Scientist: Acidic side chains lie among aromatic rings and methionines at this site on ribosomal protein S18-alanine N-acetyltransferase from Actinomycetes. How can a nanobody satisfy the charges while covering the greasy surfaces?

The target sequence is: MRTAADRPAGVGSRAVVRPMRWQDLAQVTALEERLYPDSAWSPAMWWGELAARPRRHYLVVDLDPDSPRPVVAGYAGLTLAGHTADVMTIGVDPAQRGLGRGGELLSALHEHARGRGAREMLLEVRADNRAALALYAAHGYRTVSVRRGYYQPAGVDAIVQRHELSGGPALTGD

The starting nanobody is: QVQLVETGGGLVQPGGSLRLSCTASGFTFGFSRMTWYRQAPGKQRELVAVISRRGGGTNYTDSVRGRFTISRDNTKNMVYLQMNSLKPEDTAVYYCNVEYNDSWGQGTQVTVSS

The predicted pose of the binder on its target:
């Protein structure tokens, strides 16, 4: 059995974002259980999401793309409805926090949505999720609605945000 | 192809309770937002309650707030509507739907009458 010490120099030196595959599901579900212990999806539920292409599109962050054994450090997905895309989830391994993985996933979702003709991306986030709000602000999301007291029992607001996909960097004269 | 199945309706006295259930044939709700609607005779279909993708967020139309509770159990692929303190005005066919789906199930009839 080969260990990390046996690999050639440079193997696993660059992470990639790529389409989620059925082979990723063991690692995705393990990460899902850590991130959402009370509401994690089973492998069968994830299979359903993979089968719902092209309306559903899921990605993973693979930390070791040159290895025959992938290392999944995050996942994200969207749904498409006409010219609107909606972020279904973004999950990043806590050990990979602060390394830009959420931004890499979000950018890849945007590129996929643009390629499919979407003009906007929507999402819904807890008002107390400072890390997610900072990520979305850095990617040009703006608040379009607040659902007060949406998340129970704590009574936390949901922030509905929108990002325009129809151009490059903000082309605003507003 | 999403085929929504609503159950749990019936005839009940004012002040009574019913619990409606929603599932789908060949589809897992998973991360999808779910909504209950109702349609009274001669009226347009109206939103009743919505539940967030993972179940932590809910909202209600004003006429049912405090009386109805939407919930979900993703392990059972089920969404529920607990209806308490029912009034004659709640009489309608109740439908569930998944976000971004244009197809409707048969619904389940709720009749509140003495």
């Amino acid at each position: 059995m080969r260990t990390a010490a046996d690999r050639p120099a440079g193997v696993g030196s660059r992470a990639v974002v790529r389409p989620m595959r059925w082979q990723d599901l063991a690692q995705v579900t393990a990460l899902e259980e850590r991130l959402y212990p009370d509401s994690a999806w089973s492998p069968a539920m994830w299979w359903g999401e993979l089968a719902a292409r092209p309306r559903r599109h899921y990605l993973v962050v693979d930390l070791d793309p040159d290895s025959p054994r992938p290392v999944v450090a995050g996942y994200a997905g969207l749904t498409l409805a006409g010219h609107t895309a909606d972020v279904m989830t973004i999950g990043v391994d806590p050990a990979q926090r602060g390394l830009g993985r959420g931004g890499e996933l979000l950018s890849a979702l945007h590129e996929h949505a643009r390629g499919r003709g979407a003009r906007e991306m929507l999402l819904e986030v807890r008002a107390d999720n400072r890390a997610a709000l900072a990520l979305y602000a850095a990617h040009g999301y703006r608040t379009v609605s607040v659902r007060r007291g949406y998340y129970q029992p704590a009574g936390v607001d949901a922030i509905v945000q929108r990002h325009e996909l129809s151009g490059g960097p903000a082309l605003t004269g507003d | 192809q999403v085929q929504l199945v609503e159950t749990g309706g019936g005839l009940v006295q004012p002040g009574g309770s019913l619990r409606l259930s929603c599932t789908a044939s060949g589809f897992t709700f998973g991360f999808s937002r779910m909504t209950w609607y109702r349609q009274a005779p001669g009226k347009q279909r109206e939103l009743v309650a919505v539940i967030s993708r993972r179940g932590g967020g809910t909202n209600y139309t004003d006429s049912v707030r405090g009386r109805f509770t939407i919930s979900r159990d993703n392990t059972k692929n089920m969404v529920y509507l607990q209806m308490n303190s029912l009034k004659p005005e709640d009489t309608a066919v109740y439908y569930c739907n998944v976000e971004y789906n244009d197809s409707w199930g048969q619904g389940t009839q709720v009749t509140v009458s003495s």

Colleague: Every structure and binding verdict here comes from computation rather than experiment. Residues are numbered sequentially along each chain, without an antibody numbering scheme.

Scientist: Would Asn59Val, in the binder's CDR2, count as an affinity-maturing edit?

Colleague: Yes, it is predicted to mature affinity, and it gives us the current lead. Both asparagine and valine rest against target Tyr150, but a nonpolar side chain probably suits that ring better than an amide, which is costly to strip of water.

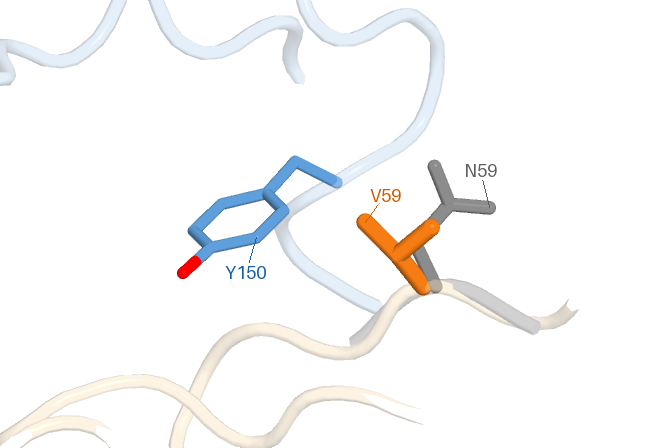
Asn59Val beside target Tyr150, with the old side chain gray, the new one orange and target residues blue. Each close-up shows one of several predicted models, with close polar atoms joined by dashes; some don't hold up in repeat predictions, and the text doesn't count them.

Scientist: Is binding impaired by Gly57Leu, in the same loop?

Colleague: Yes, severely, according to the prediction. Gly57 only grazes target Tyr150 and Tyr151, and with leucine no reliable pose emerges. The loop may need glycine's backbone freedom or lack room for a side chain.

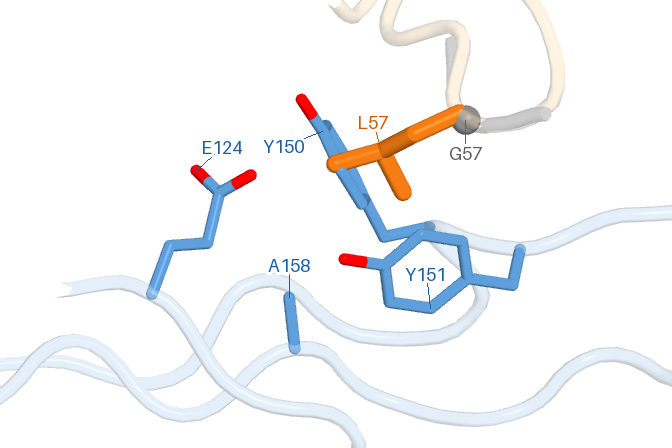
Gly57Leu laid onto the earlier pose, near target Glu124, Tyr150, Tyr151 and Ala158.

Scientist: How would you rate Arg53Tyr, also in CDR2?

Colleague: Very harmful, most likely, with no dependable modelled complex. Arg53 forms a salt bridge with target Asp86, hydrogen-bonds to the Val87 backbone and lies against Met88. Tyrosine offers bulk but cannot replace the charge.

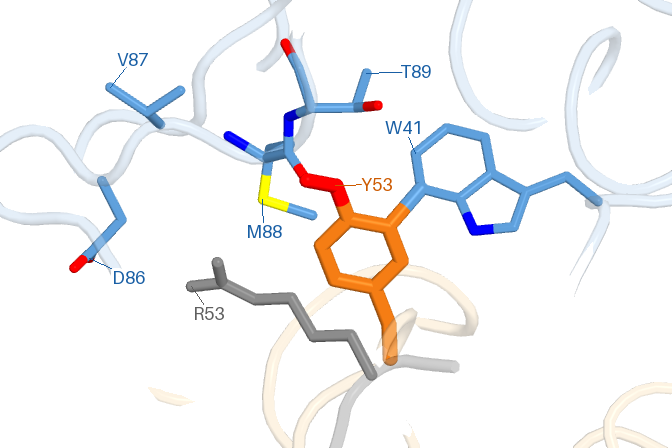
Arg53Tyr with target Trp41, Asp86, Val87, Met88 and Thr89.

Scientist: Does Gly56Arg in CDR2 mature affinity?

Colleague: It is predicted to, so it joins the current lead. The backbone hydrogen bond to target Gln152 survives, and the new side chain meets target Ser39, though near the like charge of Arg126.

Elsewhere, binder Thr28 gains contact with target Gly48 and Glu49, and binder Gly30 hydrogen-bonds to Trp41. Binder Arg54 loses its bond to the Ser39 backbone, and binder Tyr100 stops packing against Asp86. The benefit may come from this wider adjustment.

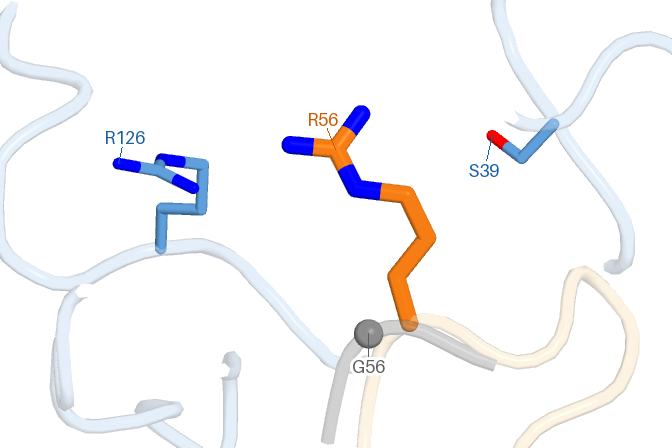
Gly56Arg with target Ser39 and Arg126.

Scientist: Does Phe31Arg, in CDR1, impair binding?

Colleague: Yes, predicted binding falls sharply and the pose becomes uncertain. Phe31 nestles against target Trp41, Met45, Trp46, Glu49 and Met88. Despite the glutamate, this patch is mostly hydrophobic, so burying a charge is probably expensive.

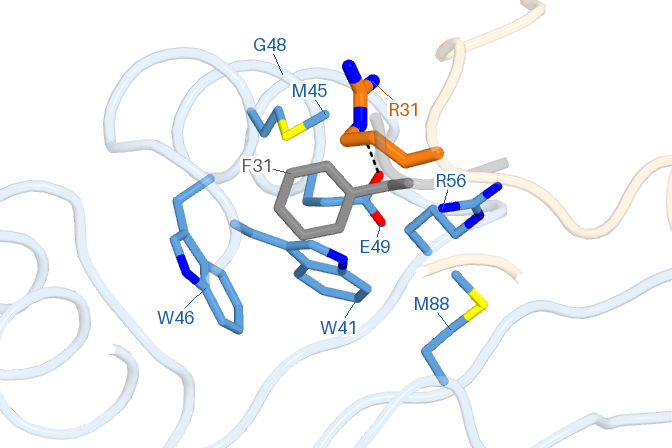
Phe31Arg amid target Trp41, Met45, Trp46, Glu49, Arg56 and Met88.

Scientist: What is your rating of Tyr100Ser, in CDR3?

Colleague: Most likely very harmful. In the current lead's model, tyrosine leans on target Ala81, while serine makes no lasting contact. Binder Arg53 also loses its bond to the target's Val87 backbone, so the ring may help seat the neighbouring loop.

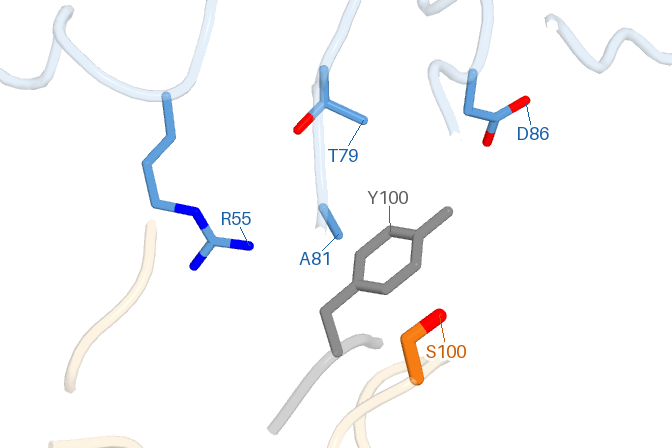
Tyr100Ser near target Arg55, Thr79, Ala81 and Asp86.

Scientist: Would you call Val50Leu, at the start of CDR2, affinity-maturing?

Colleague: Yes, computed affinity improves, and the current lead takes it on. Valine has no stable target contact, whereas the longer leucine just brushes target Tyr150. Binder Thr28 meanwhile loses its packing against target Gly48. Extra cover for the ring may help, but so light a touch hardly explains the gain.

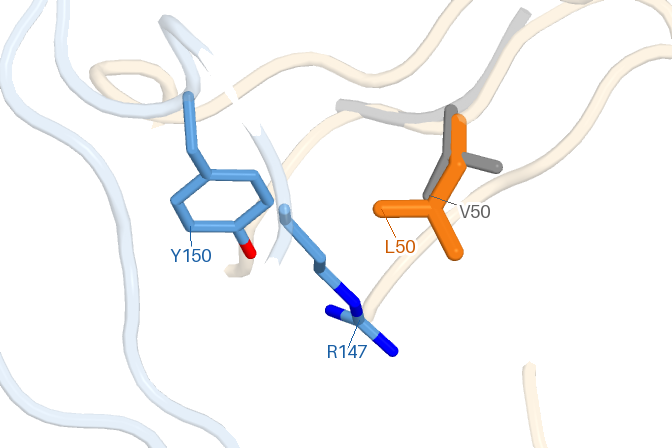
Val50Leu near target Arg147 and Tyr150.

Scientist: Is binding impaired by the CDR2 pair Arg54Ile/Gly57Ile?

Colleague: Yes, heavily, in a prediction that yields no trustworthy pose. Arg54 pairs with target Glu32, lies against Tyr36 and Trp41, and hydrogen-bonds to Thr89. Isoleucine cannot supply those polar interactions, and it also adds bulk where Gly57 skims target Tyr150 and Tyr151. This step cannot apportion the blame.

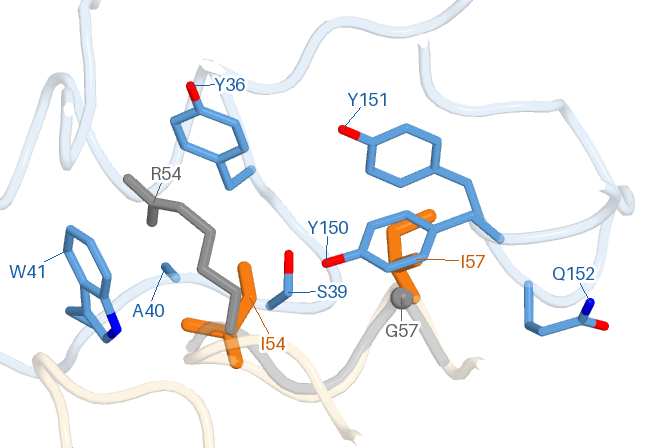
Arg54Ile/Gly57Ile laid onto the earlier pose, with target Tyr36, Ser39, Trp41, Tyr150, Tyr151 and Gln152.

Scientist: How do you rate Phe31Ile/Ser32Gly, in CDR1?

Colleague: Beneficial, most likely, and both edits enter the current lead. In the model, Ile31 gives up target Trp46 but keeps the rest of the patch, and its backbone now bonds to target Glu49 as well as target Arg56. Gly32 loses serine's hydrogen bond to that arginine.

Binder Thr28 and Gly30 also lose hydrogen bonds, while binder Leu50 settles onto Tyr150, Arg54 regains the Ser39 backbone and Tyr100 meets Thr79. The interface may be seating better overall, but neither edit can be credited alone.

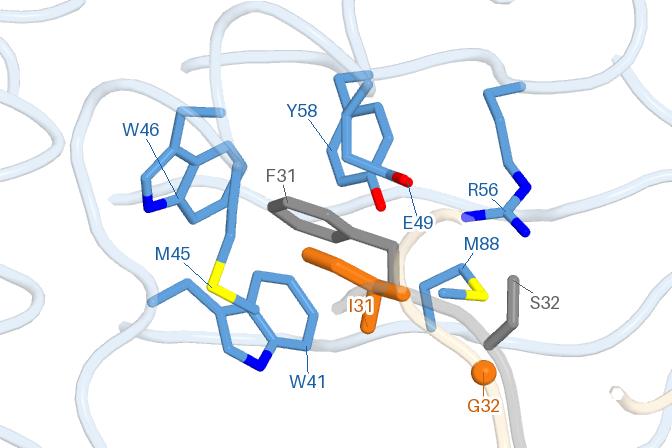
Phe31Ile/Ser32Gly with target Trp41, Met45, Trp46, Glu49, Arg56 and Met88.

Scientist: Would Arg53Gly be an affinity-maturing edit?

Colleague: No, it is expected to erode affinity greatly, and the pose is unresolved. Glycine leaves nothing to reach target Asp86, Val87 or Met88. Since the tyrosine variant also suffers, crowding alone seems an unlikely explanation at this position.

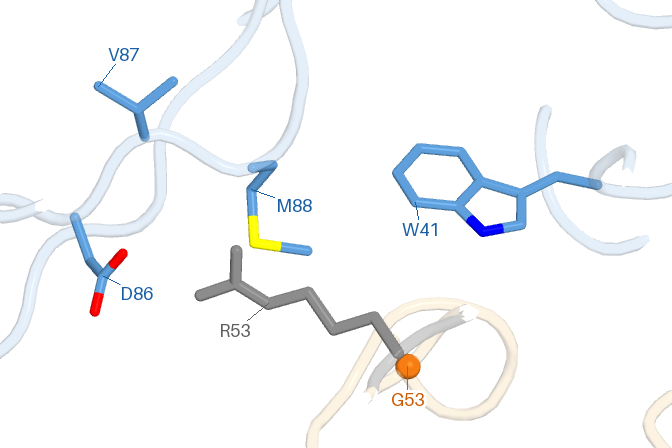
Arg53Gly laid onto the earlier pose, with target Trp41, Asp86, Val87 and Met88.

Scientist: Does binding suffer with Arg54Ser?

Colleague: Yes, the predicted loss is large, with no convincing pose. Serine is uncharged and presumably too short to span arginine's target partners: Glu32, Tyr36, Trp41, Thr89 and the Ser39 backbone. Here Gly57 is untouched, so losing Arg54 is enough by itself.

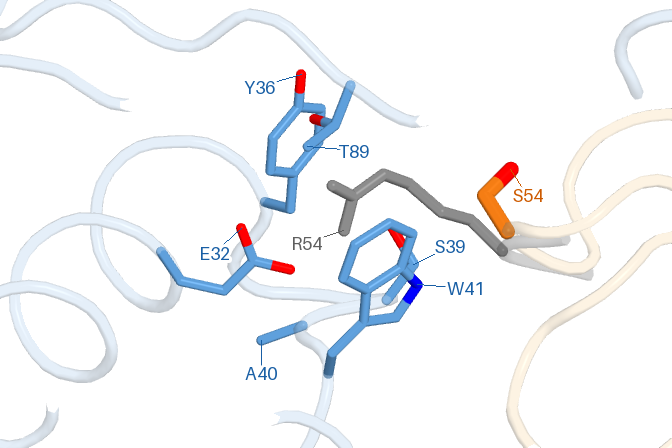
Arg54Ser laid onto the earlier pose, with target Glu32, Tyr36, Ser39, Trp41 and Thr89.

Scientist: And your rating of Val59Asn, which restores the starting residue?

Colleague: Very harmful, most likely. Valine's packing on target Tyr150 gives way to a complex that cannot be modelled with confidence. The direction agrees with the first step, but the contacts don't explain the severity, since the starting design accommodates asparagine. The intervening edits may increase reliance on valine.

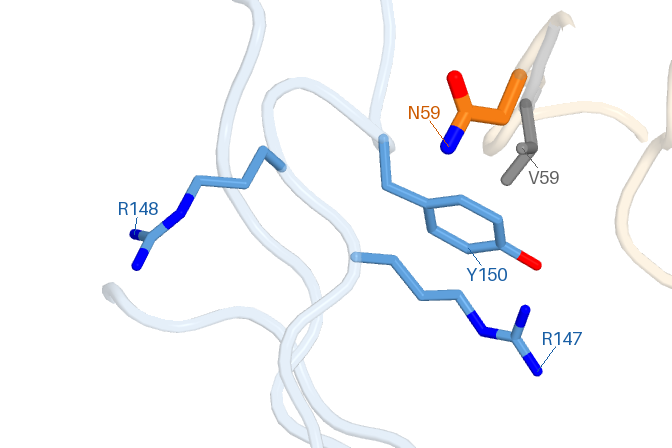
Val59Asn laid onto the earlier pose, near target Arg147, Arg148 and Tyr150.

Scientist: Does Tyr100Asn mature affinity?

Colleague: No, predicted affinity drops steeply. Tyr100 now lies against target Thr79, Ala81 and Asp86 and hydrogen-bonds to that aspartate, whereas asparagine holds no persistent contact. As with serine, polarity apparently cannot substitute for the ring's reach and surface.

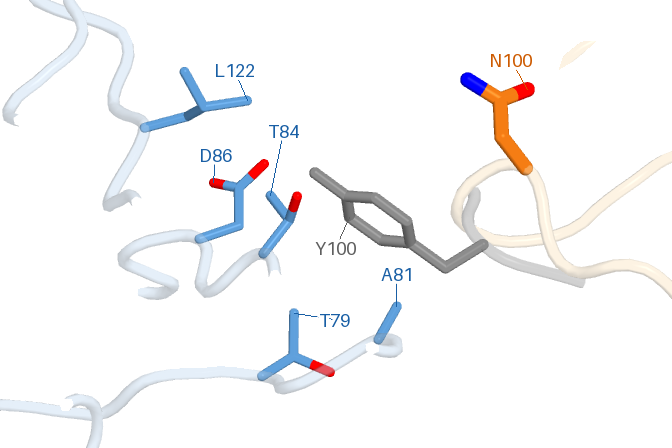
Tyr100Asn with target Thr79, Ala81, Thr84, Asp86 and Leu122.

Scientist: Is binding impaired by Arg53Ser?

Colleague: Yes, drastically in the prediction, which again settles on no firm pose. A short hydroxyl side chain is unlikely to reproduce the contacts with target Asp86, Val87 and Met88. Tyrosine, glycine and serine all lack arginine's long, positively charged arm, which is probably what matters.

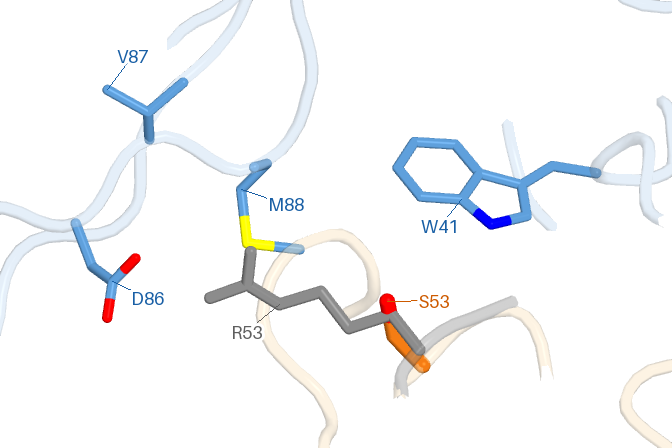
Arg53Ser laid onto the earlier pose, with target Trp41, Asp86, Val87 and Met88.

Scientist: How would you rate Ile31Asp?

Colleague: Most likely very harmful, with no credible modelled pose. Aspartate would put a negative charge where isoleucine covers target Trp41, Met45 and Met88, and beside the acidic Glu49. Taken with the arginine variant, this suggests the patch disfavors either charge.

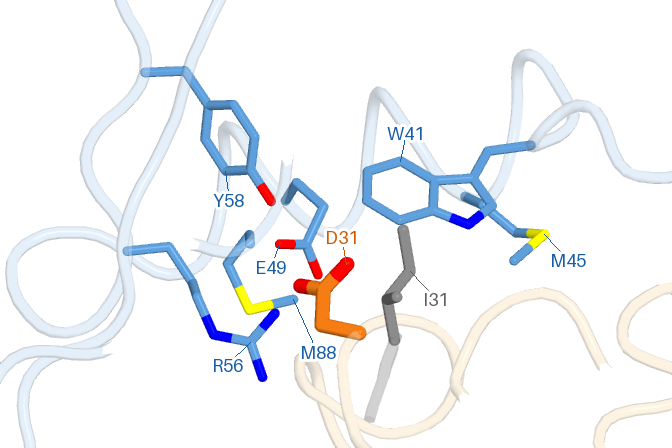
Ile31Asp laid onto the earlier pose, with target Trp41, Met45, Glu49, Arg56 and Met88.

Scientist: Which design comes out best overall?

Colleague: The one carrying Phe31Ile/Ser32Gly/Val50Leu/Gly56Arg/Asn59Val. It is predicted to bind far better than the start, with a confidently modelled interface in which binder Arg56 now forms a salt bridge with target Asp38.

Its sequence is: QVQLVETGGGLVQPGGSLRLSCTASGFTFGIGRMTWYRQAPGKQRELVALISRRGRGTVYTDSVRGRFTISRDNTKNMVYLQMNSLKPEDTAVYYCNVEYNDSWGQGTQVTVSS

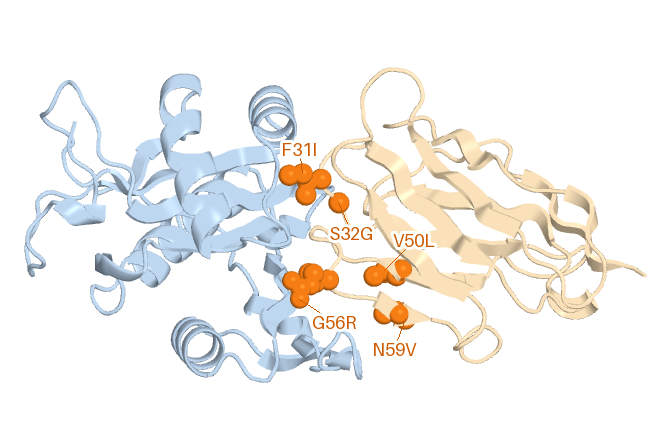
The whole final complex, with the target pale blue, the binder pale orange and side chains that differ from the start as orange spheres.

Scientist: So what does this target want from a binder?

Colleague: The predictions favor arginines at binder positions 53 and 54, reaching target Asp86 and Glu32 while packing against nearby nonpolar surfaces. Binder Arg33 also pairs with Asp86 and Glu124, though no step tests it.

Around those charges, they favor a hydrophobic residue at binder 31 for the target's Trp41 and methionine patch, with isoleucine assessed only alongside Gly32. Binder Leu50 and Val59 suit target Tyr150, and binder Tyr100 covers the strands bearing Thr79, Ala81 and Asp86. Arginine is preferred over glycine at binder 56, whose backbone, along with that of Thr58, hydrogen-bonds to the target's Tyr150 to Gln152 loop.

In the binder, they argue against replacing Arg53 or Arg54, putting a charge at 31, adding bulk at 57, returning to asparagine at 59, or shrinking Tyr100 to a small polar residue.